Reworking a nanobody interface against a Kribbella DUF222 protein

The target, from a Kribbella DUF222 domain-containing protein: MDDRAVETMSGDELLSDADVIETAIEELLARRHQVIRRLDEIRYAEEIGAHDTARLIEKRYRLDPTEARRRVRLALALPKHPTVAAALAAPGHDLPDDAVVLSSAQADAIVSALEKLPQRANIPVEELDAAAGAMVEAARHMNPSDLRSLGEQVRNILDTDGPEPREAAARAREEVWVKKADDGVKFGGYLAGENAEKLQTVL

The starting nanobody (VHH): QVQLQESGGGLVQPGGSLRLSCAASGSTSGILAMGWYRQAPGKQREPVAISLPEGIAMYAEPVKGRFTISRDNAQNKVYLQMNSLKPEDTAVYYCWLKQRGSSGGSWGQGTQVTVSS

The site was a mostly helical surface running from target Glu127 to about Ile157. Numbering is sequential along each chain rather than by an antibody scheme, and every residue named here from 127 upward is the target's, with lower numbers the binder's. The structures and binding effects described are all computational predictions, not measurements.

In the starting model, the binder's CDR2 laid Ile50, Leu52 and Met58 across a hydrophobic patch of target Ala131, Ala134, Leu150, Val154 and Ile157. Leu32 in CDR1 sat against Met142 and Asp146, while Arg100 in CDR3 reached His141 and Asp146. From the framework, Tyr37 hydrogen-bonded to Gln153 and Lys64 formed a salt bridge with Glu127.

In trial 1, under p.Leu32Pro and p.Met58Ile, predicted binding was severely impaired. Leu32 and Met58 had covered opposite ends of the site, and the variant could not be placed reliably on the target. Proline restricts the backbone and isoleucine lacks methionine's flexible reach, so either could have been responsible. The starting design remained the running best.

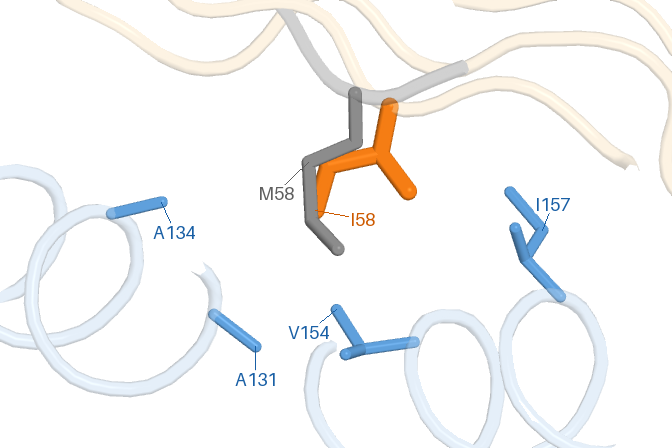
The binder's p.Met58Ile beside target Ala131, Ala134, Val154 and Ile157, with the old side chain gray, the new one orange and target residues blue. Throughout, dashed lines are the polar contacts of just the one model drawn; the text counts only contacts that most of the models share.

Trial 2 made p.Glu54Ser and p.Ile56Thr in CDR2: computed binding held steady versus the running best. Glu54's hydrogen bond to His141 and Ile56's packing against Ala134 and Glu137 gave way to glancing contacts, while Ser103 gained a backbone hydrogen bond to Ser149. Perhaps the old contacts mattered little, or the new bond compensated. Neither mutation was kept.

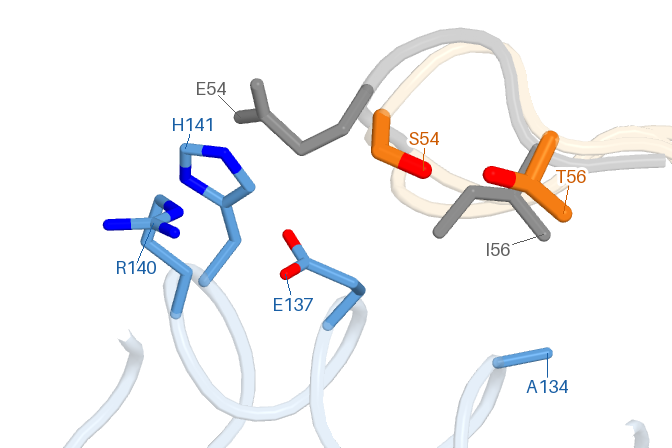
The binder's p.Glu54Ser and p.Ile56Thr near target Ala134, Glu137 and His141.

In trial 3, p.Leu52Gly with p.Lys98Pro produced much looser predicted binding than the running best. Leu52 had rested on Ala134 and Leu150, and Lys98 in CDR3 had only grazed Ser149. No dependable complex emerged, and the pair was dropped. Glycine removed a hydrophobic side chain and proline may have distorted CDR3, but their effects could not be separated.

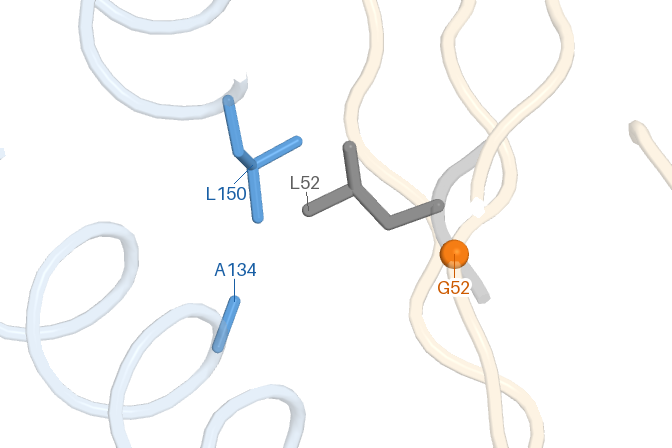
The binder's p.Leu52Gly beside target Ala134 and Leu150.

Under p.Leu32His and p.Ile50Val in trial 4, modelled binding was greatly weakened. The binding orientation became uncertain, and both were discarded. Histidine put a polar ring where leucine had met Met142, and valine shortened the side chain lying on Gln153 and Ile157. Either might have spoiled a close nonpolar fit.

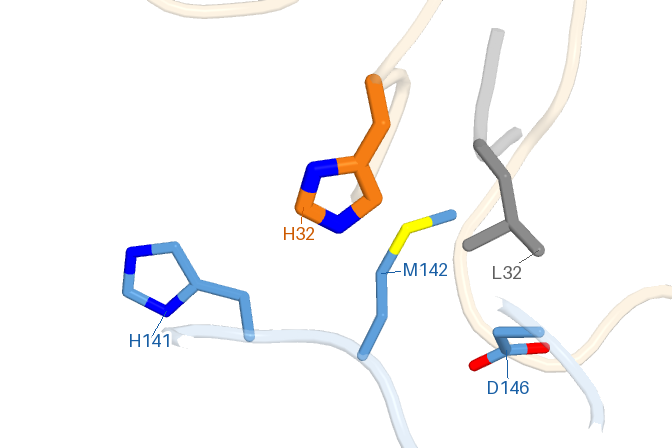
The binder's p.Leu32His near target His141, Met142 and Asp146.

Trial 5 paired p.Ile50Ala with p.Met58Tyr: predicted binding deteriorated sharply, so the running best stood. Both original residues had leaned on Ile157, and the variant gave no trustworthy placement. Alanine may have left a gap, or tyrosine's rigid ring may have crowded the space methionine had filled.

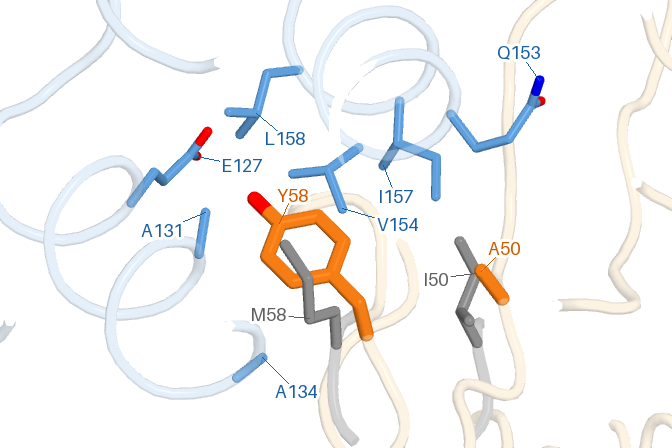
The binder's p.Met58Tyr and p.Ile50Ala among target Ala131, Ala134, Gln153, Val154 and Ile157.

In trial 6, p.Ile50Tyr and p.Glu54Leu produced far looser computed binding and were not retained. The model was too uncertain to show new contacts. Tyrosine may have been too bulky for isoleucine's place against Gln153 and Ile157, and a leucine side chain could not replace Glu54's hydrogen bond to His141.

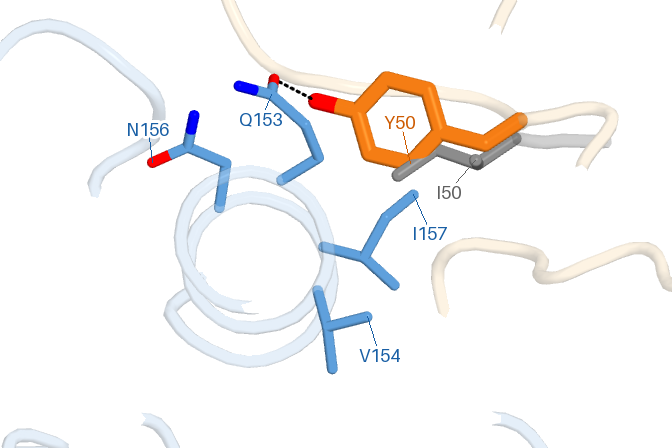
The binder's p.Ile50Tyr beside target Gln153, Val154, Asn156 and Ile157.

With p.Leu32Tyr and p.Ile50Phe in trial 7, binding was predicted to be heavily impaired. Aromatic rings replaced the aliphatic side chains facing Met142 and Ile157, and the binder found no convincing position. That suggested limited room at one or both spots. The starting design was carried forward.

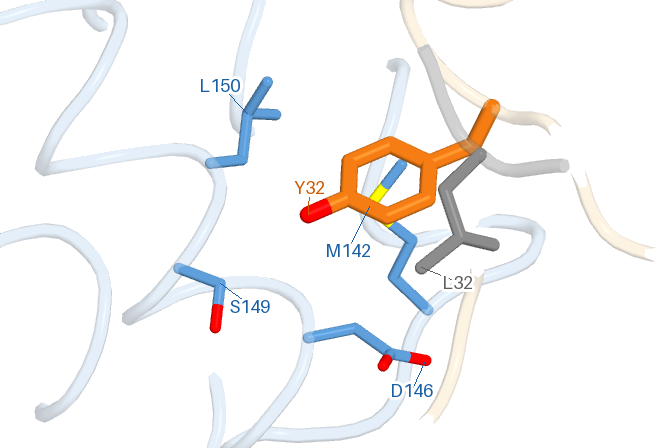
The binder's p.Leu32Tyr near target Met142, Asp146, Ser149 and Leu150.

Trial 8 introduced p.Lys98Leu and p.Arg100Ser in CDR3: predicted binding improved over the running best. Where lysine had brushed Ser149, Leu98 packed against both Ser149 and Leu150. Ser100 gave up arginine's salt bridge with Asp146 and its bond to the His141 backbone, hydrogen-bonding to Asp146 instead. Ser102 also gained a backbone hydrogen bond to Ser149. Offering the hydrophobic Leu150 a nonpolar partner was a plausible source of the gain, though the mutations were not tested apart. Both entered the new running best.

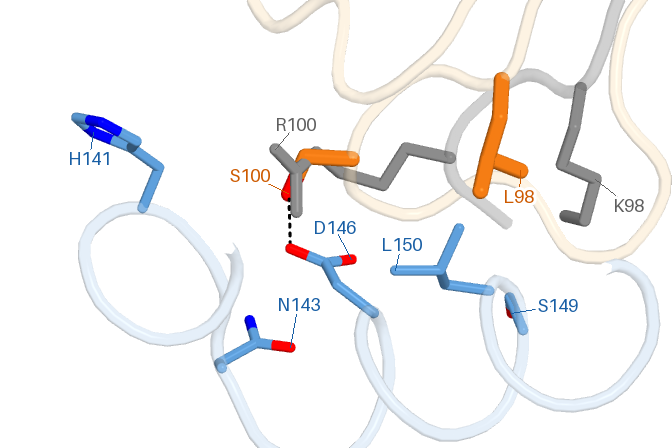
The binder's p.Arg100Ser and p.Lys98Leu beside target His141, Asp146, Ser149 and Leu150.

In trial 9, p.Met58Ile and p.Leu98Lys produced much looser modelled binding than that running best. Met58 had been touching Ala131, Val154, Ile157 and Leu158; isoleucine kept Val154 and Ile157 and picked up Ala134, but lost the others. The restored lysine only skimmed Asp146 and Ser149, and Ser102's backbone bond disappeared. This fitted a useful role for Leu98 on Leu150, although the shorter reach at 58 could also have contributed. Both were rejected.

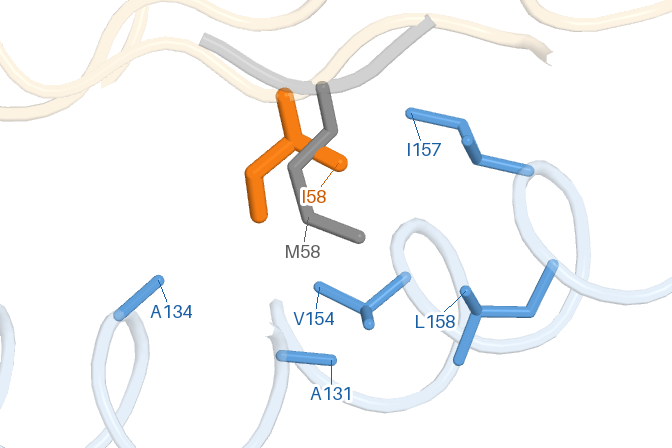
The binder's p.Met58Ile among target Ala131, Ala134, Val154, Ile157 and Leu158.

Under p.Leu52Phe and p.Ser100Lys in trial 10, predicted binding was preserved. Phe52 kept leucine's contacts with Ala134 and Leu150 and added Val154. Lys100 replaced serine's hydrogen bond with a salt bridge to Asp146 and a bond to the His141 backbone. The contacts did not explain why this richer interface brought no gain, and the running best was unchanged.

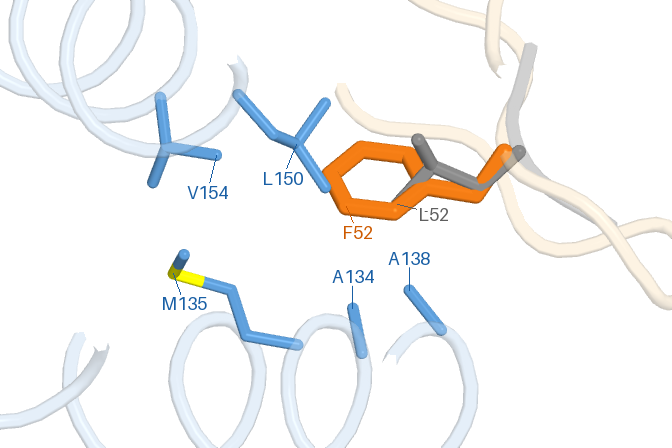
The binder's p.Leu52Phe near target Ala134, Ala138, Leu150 and Val154.

Trial 11 combined p.Leu32His and p.Ala33Lys in CDR1: computed binding fell steeply, and neither was kept. Leu32 had lain against Met142 and Asp146, with Ala33 just reaching Leu150, whereas the variant had no reliable binding mode. A long, charged side chain beside Leu150 could have been costly, but His32 had also appeared in an earlier losing pair.

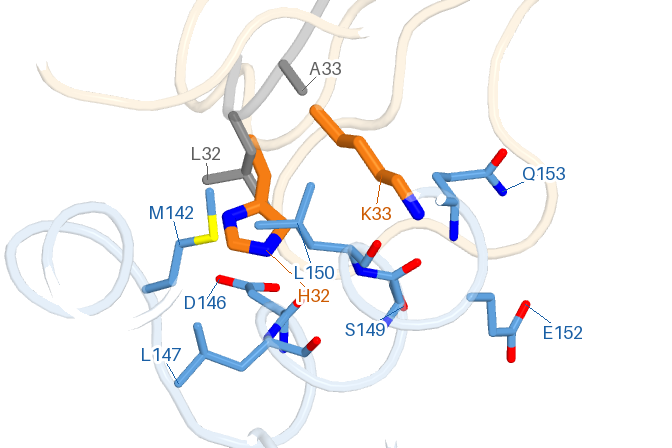
The binder's p.Ala33Lys and p.Leu32His, laid onto the earlier design's pose, near target Met142, Asp146, Leu150 and Gln153.

In trial 12, p.Leu32Ile and p.Ile50Leu produced roughly equivalent predicted binding. Ile32 still met Met142 and Asp146, Leu50 still met Gln153 and Ile157, and Pro53 gained packing against Ala138. Both positions apparently accepted different branching when size and hydrophobicity were conserved. The swaps were not adopted.

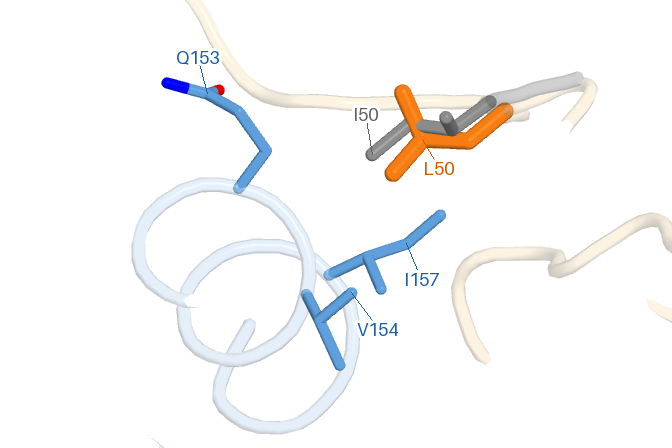
The binder's p.Ile50Leu beside target Gln153, Val154 and Ile157.

Under p.Met58Val and p.Ser102His in trial 13, modelled binding was impaired. Valine held on to Ile157 but lost Ala131, Val154 and Leu158. In CDR3, His102 merely brushed Ser149, where serine had made a backbone hydrogen bond. Thinner hydrophobic coverage was a reasonable explanation, with the lost bond another candidate, and both mutations were dropped.

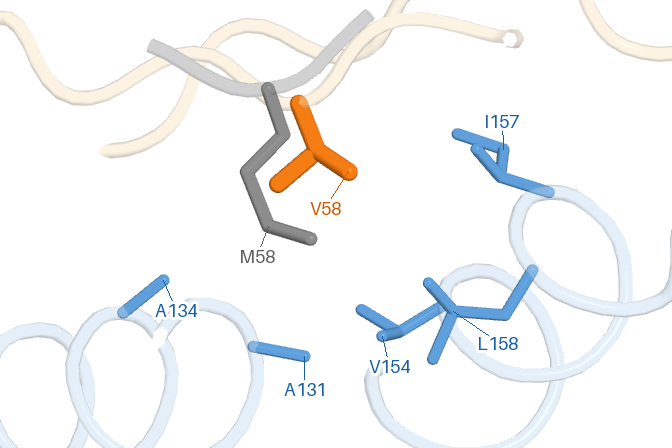
The binder's p.Met58Val near target Ala131, Val154, Ile157 and Leu158.

Trial 14 made p.Glu54Asp and p.Gly105Leu: predicted binding improved over the running best. The shorter Asp54 kept the hydrogen bond to His141. In CDR3, Gly105 had made no consistent contact, whereas Leu105 lay against Gln153, whose side chain offers nonpolar surface below its amide. Backbone bonds from Gly101 to Asp146 and from Ser102 to Ser149 were lost. The new packing may have outweighed them, though Asp54 could have shared the credit. Both mutations were carried forward.

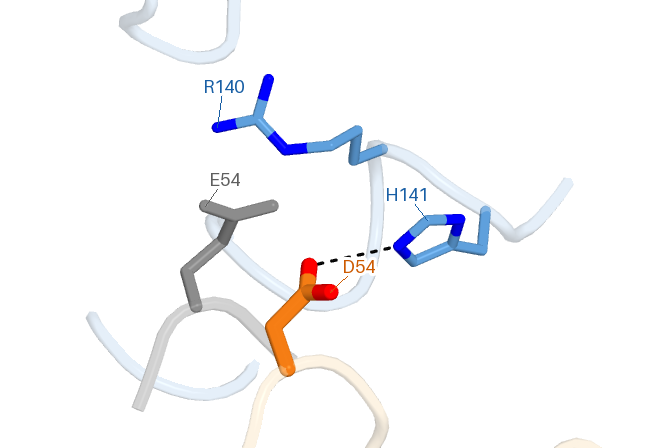
The binder's p.Glu54Asp beside target Arg140 and His141.

In trial 15, p.Ile56Asp and p.Ser100Asn produced about the same computed binding as the running best. Asp56 traded isoleucine's packing on Ala134 and Glu137 for a faint touch of Ala134, while Asn100 kept a hydrogen bond to Asp146. Pro53 gained contact with Met142 and Gly101 recovered its backbone bond to Asp146, possibly offsetting the loss. Neither mutation was kept.

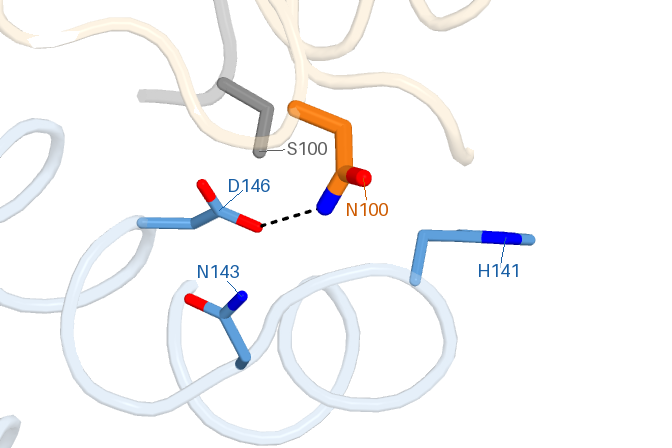
The binder's p.Ser100Asn near target His141, Asn143 and Asp146.

The best design overall came from trial 14. It carried p.Glu54Asp, p.Lys98Leu, p.Arg100Ser and p.Gly105Leu, had a confidently modelled interface, and was predicted to bind far better than the start.

Its sequence: QVQLQESGGGLVQPGGSLRLSCAASGSTSGILAMGWYRQAPGKQREPVAISLPDGIAMYAEPVKGRFTISRDNAQNKVYLQMNSLKPEDTAVYYCWLLQSGSSGLSWGQGTQVTVSS

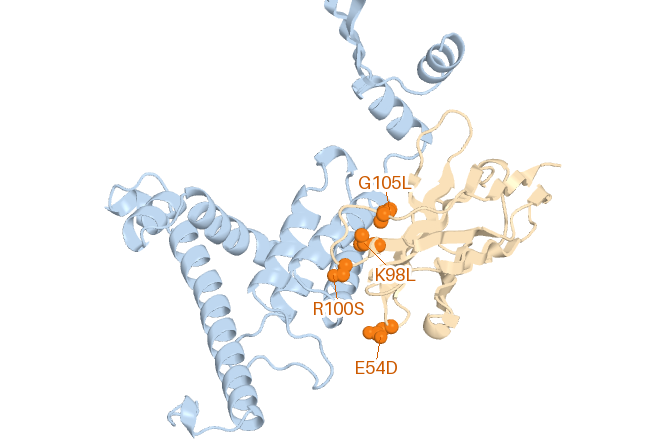
The whole final complex, with the target pale blue, the binder pale orange and side chains that differ from the start as orange spheres.

For this target, the predictions favored broad nonpolar coverage from Ala131 and Ala134 across Leu150 to Ile157. On the binder, that meant leucine or isoleucine at 32 and 50, leucine or phenylalanine at 52, the long, flexible methionine at 58, and leucines at 98 and 105 facing Leu150 and Gln153. Tyr37, Pro47, Pro53, Lys64 and Trp96 also supported the interface but were never varied. The edges were more permissive: the best design had aspartate at 54 for His141 and serine at 100 for Asp146, yet variants with serine at 54, lysine or asparagine at 100, or polar residues at 56 held level.

The predictions disfavored designs with proline or aromatic rings at 32, smaller or aromatic residues at 50, glycine at 52, isoleucine, valine or tyrosine at 58, lysine at 33, and lysine or proline at 98. Since every mutation came with a partner, each of these preferences remained an inference from pairs.